Side-chain changes in an antibody Fv against an XRE family transcriptional regulator

The starting design was an antibody Fv, modelled against an XRE family transcriptional regulator with its heavy chain (HC) making most of the contacts and its light chain (LC) at one edge. All structures and outcomes here came from computation, and no affinity was measured.

Target sequence: MIPEIDRDRLAMDTRDWLKSTGLSTRNASSAHEGLNPAMISRACSCQVLSAASHLALCTAMGVDPSDYLVFHDRGQRNQAVTASAQRETPRAVP

Starting design: VH: EVQLVESGGGLVQPDGSLRLSCAVSGYTSFRGFAINWIRQTPGKGLEWVASVNYKGEKNYNPSVKGRITISRDGSKNTFYLQMNSLRAEDTAVYYCAKSLVTPPLGFINVWGQGTLVTVSS VL: DIQLTQSPSSLSASVGDRVTITCRASKSVSSGGRNFLNWYQQKPGRAPKLLIYAASNLFSGVPSRFSGSGSGTDFTLTISSLQPEDFATYYCQQQVSSLLTFGQGTKVEIK

A model of the two together, with the target as the first chain:
């Protein structure tokens, strides 16, 4: 099991946070030290963030950075297993 | 859009108890937000009562601590304000409100319609 | 436990007037160069709505005739040209700590 960031959930939360601020990406990022527009854009696009960027963004949103921890099987990196629901293998769907 | 709907208000006698409910809808995620109870009277205006964040951390106005409890129903989108030992000064419209939490953007961005609590004299 | 005192408690003004409302905090509501003071508008029978956050920033959809200024303990909300839809009660609110407090409100009435 490989630990990864649940980037889909982070993207959703980042979009919701930005909408709730009522601000542009630039203005929302300028309100918080260590946050910039590129970090928000990468998060919203499900891109990889550096550890520093992940911490800065989560701090700005008031979210524990570890809440986005998920585990993937080696070789099936598109299927996430949450820490609480581990190793649920997808079944074939008709 | 996010909506908050309060219920459970009404007429109650002094020293009585009442539980207010806040049903929250329209969220894609609740992470990073807090639910607040804020009450309003003509004499005192707006007064913050209590808050709870998505991790269950609670804060109370000292003026109500010990008589009023905020809670969340498990993982559900319903929040409660339990009010005990009610007094005339607790007569108010009670709002449920969603806030951001991290300054400088920690403002209240969504309010419910309010529910009236009247403590009879 | 930061107390906010607004001035005046009420005022009457004509359409087109410049209106100024002040909010004074018992302790600084500034930290790290940021001001943790918000302004809300409330019309009768309605819930409040956010106008200004972090002392001076307009919230989305708020008309540019509203502006905020100040730092530390002294803050001002200004309506540059009062419109009929602006008669309401205005509240300042701080969130420096886990305790939130509101000013007592300023009622703006149209003559």

Numbering is sequential along each chain, and residues without an HC or LC label belong to the target. In CDR-H1, HC T28, S29 and R31 made polar contacts with D13 and D16 on a target helix. In CDR-H2, HC Y54 and K55 reached V63, D64 and D67. CDR-H3 lay across W17, S20, T21, L23, A31, H32 and the stretch from T59 to G62, while the LC touched T21 to L23 and the area around A31. Each mutant was compared with the parent, meaning the best design up to that point.

The first mutant had three changes in CDR-H3: L to R at position 100, L to I at 105 and N to G at 109. Predicted binding was far weaker, with no reliable pose. HC L100 had packed against W17, S20 and T21, where a long, charged arginine may have fitted badly, although the three effects could not be separated.

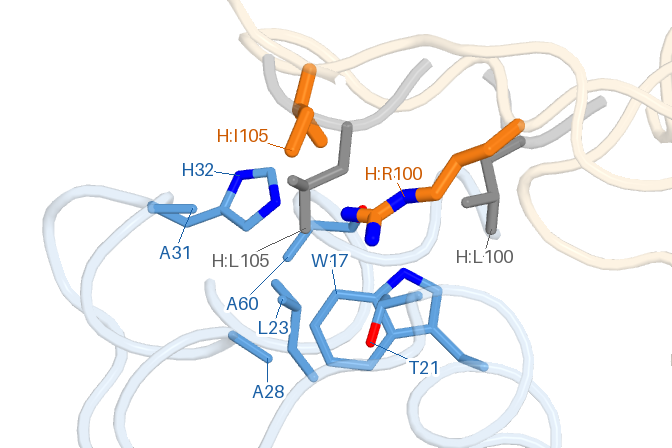
HC L100R and L105I near W17, T21, L23 and H32, with old side chains gray, new ones orange and target residues blue. Throughout, dashed lines are the polar contacts of just the one model drawn; the text goes by what most predictions agree on, which may be fewer bonds.

Next came HC S to K at position 29 and F to Y at 107. Predicted affinity fell sharply, and the model could not place the Fv with confidence. HC S29 had hydrogen bonded to D13 and D16, and HC F107 had rested on T21. Lysine might seem suited to an acidic patch, but its length could have spoiled the short-range bonding of serine.

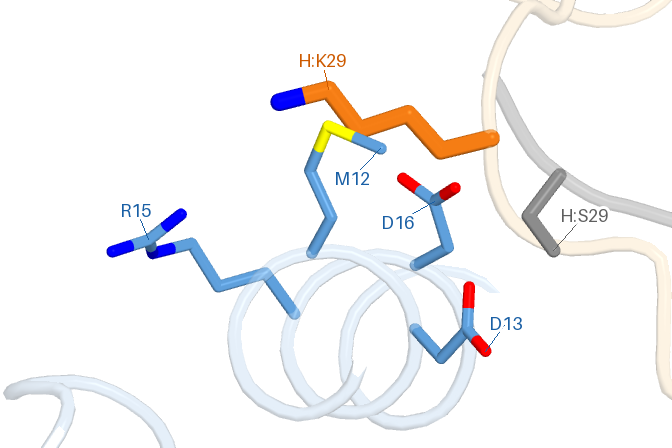
HC S29K beside D13, R15 and D16.

Another mutant combined HC L to F at position 100, HC F to H at 107 and LC S to L at 60. Predicted binding was much weaker, and no dependable pose emerged. The original residues had together covered W17 and S20 through G22, so added bulk or lost nonpolar contact there was a possible cause.

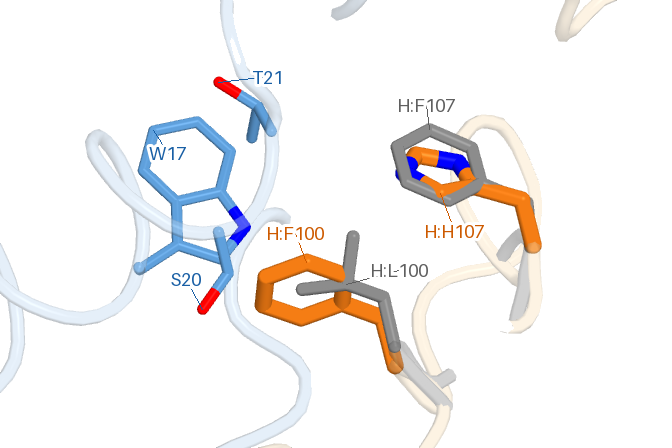
HC L100F and F107H with W17, S20 and T21.

A single HC change, N to F at position 109, was expected to reduce affinity greatly. The asparagine had only grazed S20, yet the mutant had no convincing pose. An aromatic ring may have been too large for this spot.

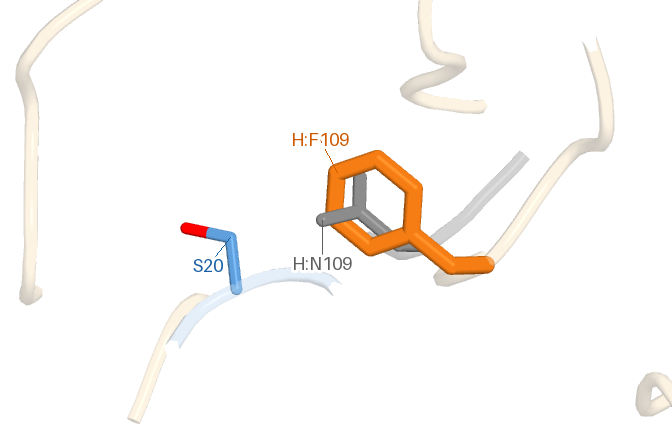
HC N109F next to S20.

With HC N to V at position 109, predicted affinity was also far lower and the pose uncertain. Valine is small, so bulk alone could not explain both results. The polar amide probably mattered, perhaps in shaping CDR-H3, in a way its faint target contact did not reveal.

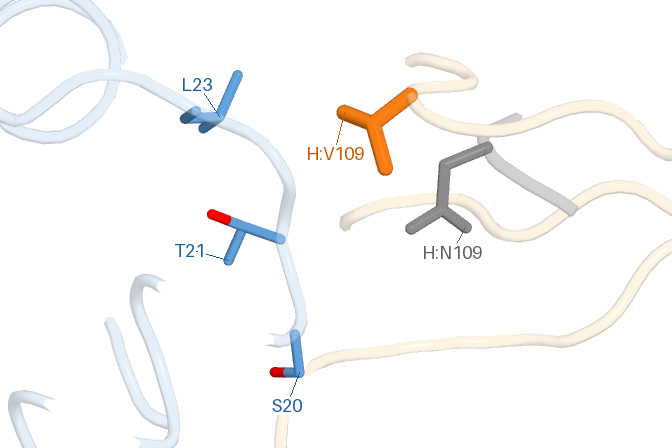
HC N109V with S20, T21 and L23.

The HC was then changed from G to T at position 32, L to N at 100 and T to W at 102. Predicted affinity dropped steeply, leaving no trustworthy pose. HC G32 had lain lightly against M61 to V63, HC L100 had supplied nonpolar packing, and HC T102 had hydrogen bonded to the backbone of T59, A60 and G62. Tryptophan could hardly have reproduced those bonds, though any of the changes might have contributed.

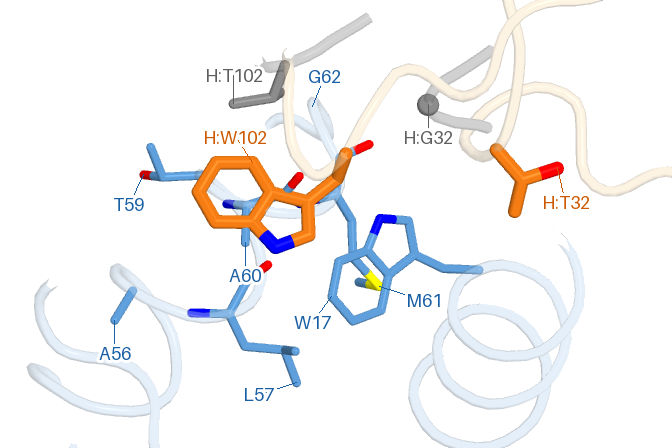
HC T102W and G32T near W17 and T59 to G62.

Changing HC P to Y at position 104 made predicted binding far stronger. Proline had touched A31, whereas tyrosine packed against the loop residues H32 and E33, plausibly because its ring offered more reach and surface. The Fv also shifted. HC G32 gained a backbone hydrogen bond with M61 and HC F33 reached W17 and T21, while HC S29 lost its bond to D13 and HC Y54 its bonds to D64 and D67. This mutant became the parent.

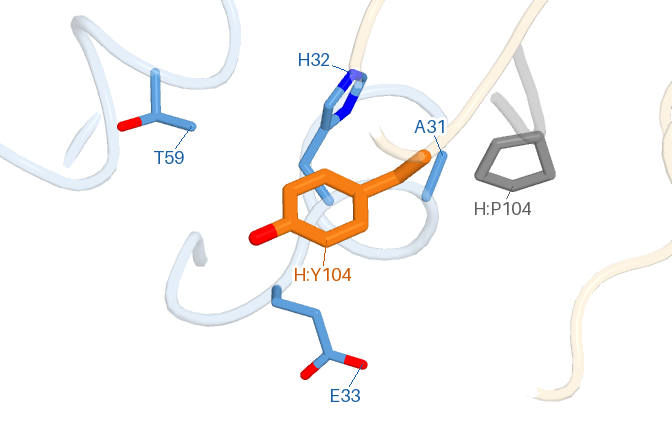
HC P104Y with A31, H32, E33 and T59.

In CDR-H2, HC Y to W at position 54 gave a much lower predicted affinity. In the parent, the tyrosine packed against G62 and hydrogen bonded to its backbone. Tryptophan kept the packing but lost the bond, and HC F33 parted from W17. The phenolic hydroxyl seemed more useful than a larger ring.

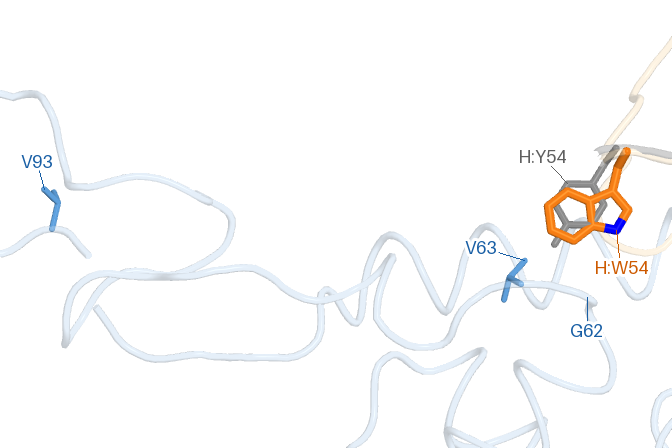
HC Y54W beside G62 and V63.

HC R to F at position 31 was expected to reduce affinity severely. Arginine had packed against V63 and formed a salt bridge with D67. Phenylalanine touched D13 and V63, and HC Y54 and T102 gained packing, but this apparently did not repay the loss of a positive charge among acidic residues.

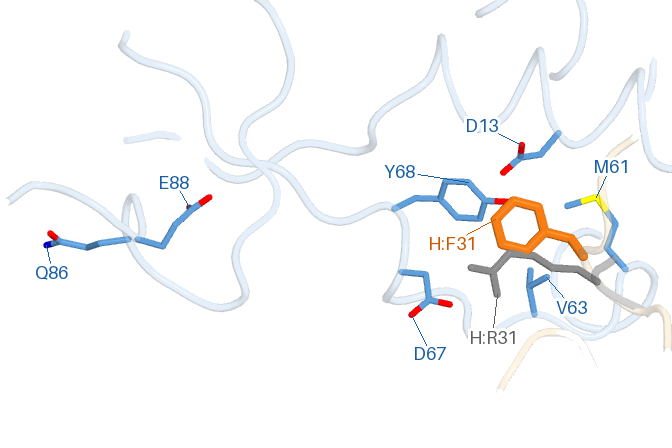
HC R31F with D13, V63 and D67.

The next mutant carried HC G to Q at position 32, F to R at 33 and N to G at 53. Its predicted binding was far weaker, without a credible pose. HC G32 had bonded to the M61 backbone, HC F33 had covered W17, S20 and T21, and HC N53 had no stable contact. Putting a charge in place of that ring was one plausible cause.

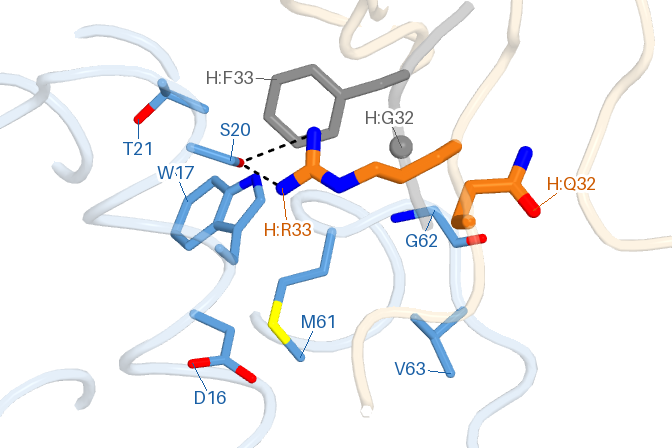
HC G32Q and F33R near W17, S20, T21 and M61.

When HC G to D at position 56 was paired with Y to G at 104, predicted affinity fell a long way and the pose became unreliable. HC G56 had made no lasting contact. Glycine at 104 removed the ring that lay on H32 and E33 and probably loosened the loop, although the aspartate was not tested alone.

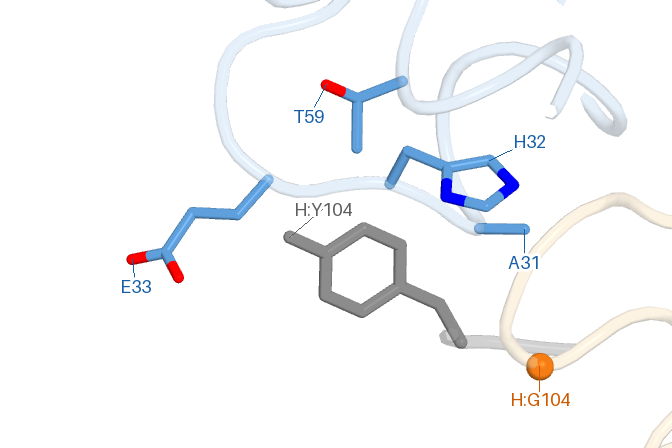
HC Y104G with A31, H32, E33 and T59.

With HC G to F at position 32 and L to I at 105, predicted affinity rose. Glycine had offered a backbone bond to M61. Phenylalanine instead packed against D13, D16, W17, M61 and V63, and its backbone bonded to S20. Isoleucine touched A31 and H32, as leucine had. The pose shifted, bringing hydrogen bonds from HC G26 to K19, HC K55 to G62 and HC K98 to S20, while HC F33 left W17 and S20 and HC R31 left V63. The contacts suggested that the new ring filled unused space, but neither change was isolated. Both passed into the new parent.

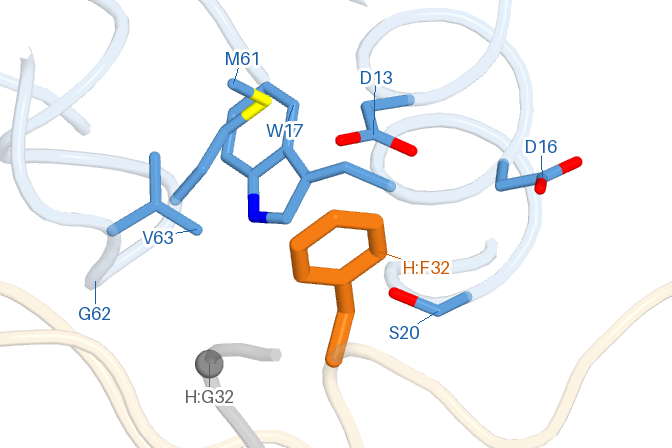
HC G32F among D13, D16, W17, S20, M61 and V63.

HC R to A at position 31, HC L to S at 100 and LC Y to N at 53 were then made together. Predicted binding was much weaker, and no pose could be trusted. Each shortened a contacting side chain: HC R31 had formed a salt bridge with D13, HC L100 had touched T21, and framework residue LC Y53 had packed against L23.

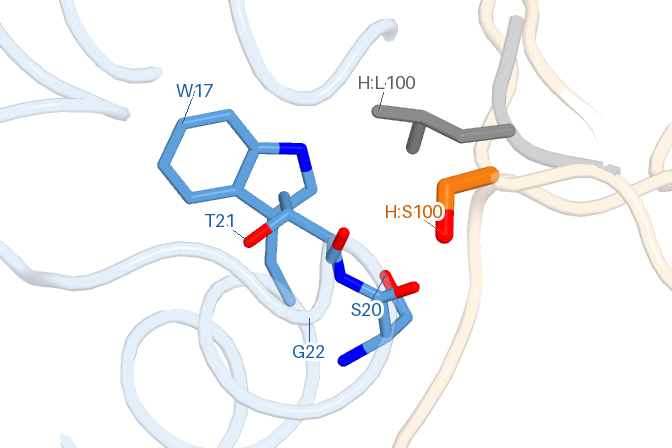
HC L100S with W17, S20, T21 and G22.

Changing only HC F to N at position 32 lowered predicted affinity greatly. Asparagine bonded to the backbone of A60 and M61 and touched M61 and G62, but gave up the ring's packing around W17. The Fv shifted so that HC F30 met D13, D16 and W17, and the HC R31 salt bridge with D13 was lost. New hydrogen bonds were apparently a poor substitute for the ring.

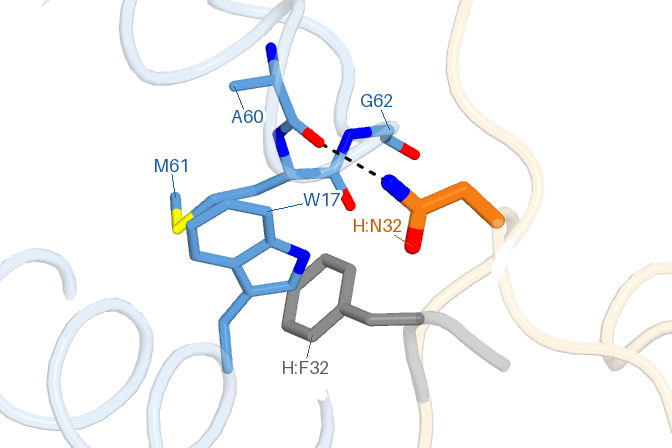
HC F32N with W17, A60, M61 and G62.

A further mutant had HC Y to R at position 104, LC L to F at 58 and LC S to K at 60. Predicted affinity was far lower. Arginine kept contact with H32 but lost E33, despite their opposite charges. LC K60 only brushed G22, whose backbone the serine had bonded, and LC position 58 made no stable contact with either side chain. The bond from HC T102 to H32 also disappeared. Any of these losses could have contributed.

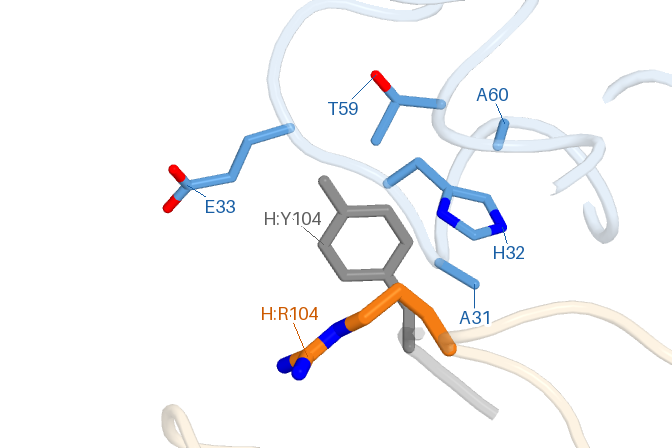
HC Y104R with A31, H32, E33 and T59.

The combination of HC S to D at position 29, HC F to L at 32 and LC L to F at 58 was expected to reduce affinity markedly, and it yielded no secure pose. HC S29 had lain just beside D16, which could repel an aspartate, and leucine offered less surface than HC F32 had spread around W17. LC L58 had been clear of the target.

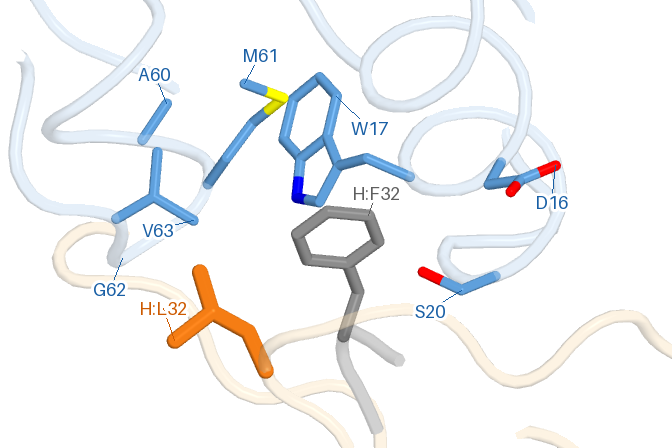
HC F32L near D16, W17, S20, M61 and V63.

HC A to S at position 34, L to V at 100 and F to Y at 107 were together expected to enhance affinity. HC position 34 made no stable contact before or after, and valine preserved the packing of leucine on T21. Phenylalanine at 107 had touched L23, whereas tyrosine packed against T21 and hydrogen bonded to its backbone. HC R31 regained its salt bridge with D67, although the HC G26 and K55 bonds and the HC I105 contact with A31 were lost. The tyrosine's bond was a plausible source of the gain, but the same change had earlier accompanied a loss when paired with HC K29 in another parent. All three changes were kept.

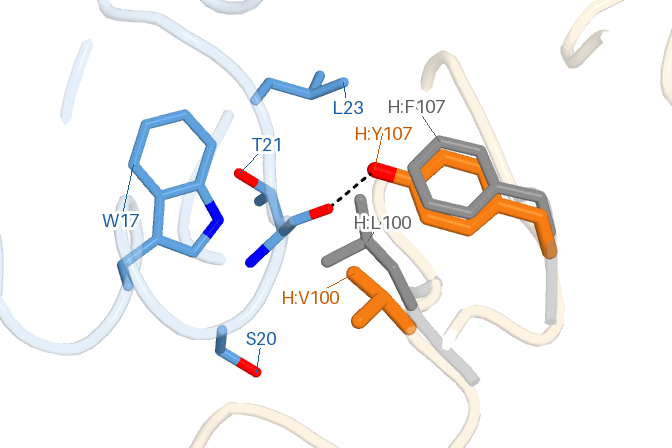
HC L100V and F107Y with W17, S20, T21 and L23.

With HC Y to V at position 104, predicted binding was weaker. Valine still touched H32 but no longer met E33, which suggested that the longer, flatter tyrosine was needed to span both.

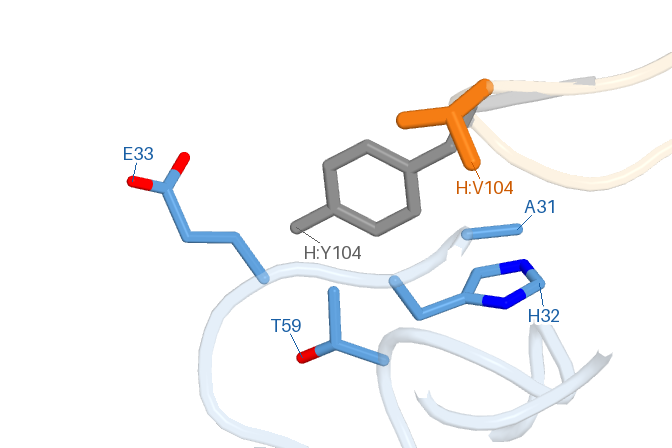
HC Y104V with A31, H32, E33 and T59.

The best design overall was therefore the last parent, with HC F32, S34, V100, Y104, I105 and Y107 and an unchanged LC. Its modelled interface was confident, and its predicted binding was far stronger than that of the starting design.

Final design: VH: EVQLVESGGGLVQPDGSLRLSCAVSGYTSFRFFSINWIRQTPGKGLEWVASVNYKGEKNYNPSVKGRITISRDGSKNTFYLQMNSLRAEDTAVYYCAKSVVTPYIGYINVWGQGTLVTVSS VL: DIQLTQSPSSLSASVGDRVTITCRASKSVSSGGRNFLNWYQQKPGRAPKLLIYAASNLFSGVPSRFSGSGSGTDFTLTISSLQPEDFATYYCQQQVSSLLTFGQGTKVEIK

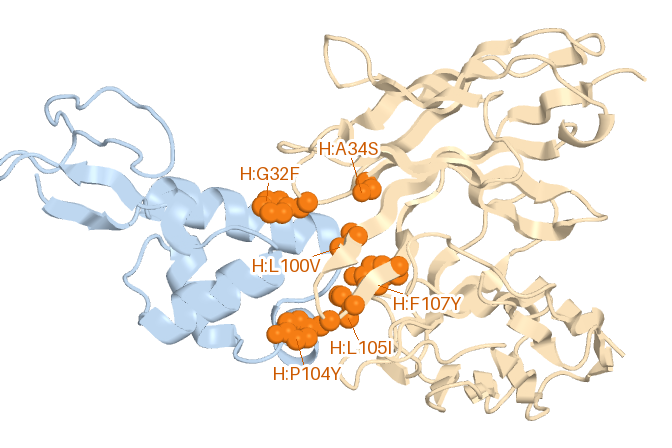
The whole final complex, with the target pale blue, the binder pale orange and side chains that differ from the start as orange spheres.

For this target, the predictions favored aromatic side chains at two sites: phenylalanine at HC 32, against D13, D16, W17 and V63, and tyrosine at HC 104, across H32 and E33. They favored arginine at HC 31 for pairing with D67 or D13, and tyrosine over tryptophan at HC 54. The backbone from S20 to G22 accepted hydrogen bonds from HC K98, Y107 and N109 and LC S60. With less certainty, since they were changed only in combination, a modest aliphatic residue at HC 100 suited T21, threonine at HC 102 suited H32, and tyrosine at LC 53 suited L23. The predictions argued against smaller or charged replacements for the two key rings, nonpolar residues at HC 109 and removal of the charge at HC 31.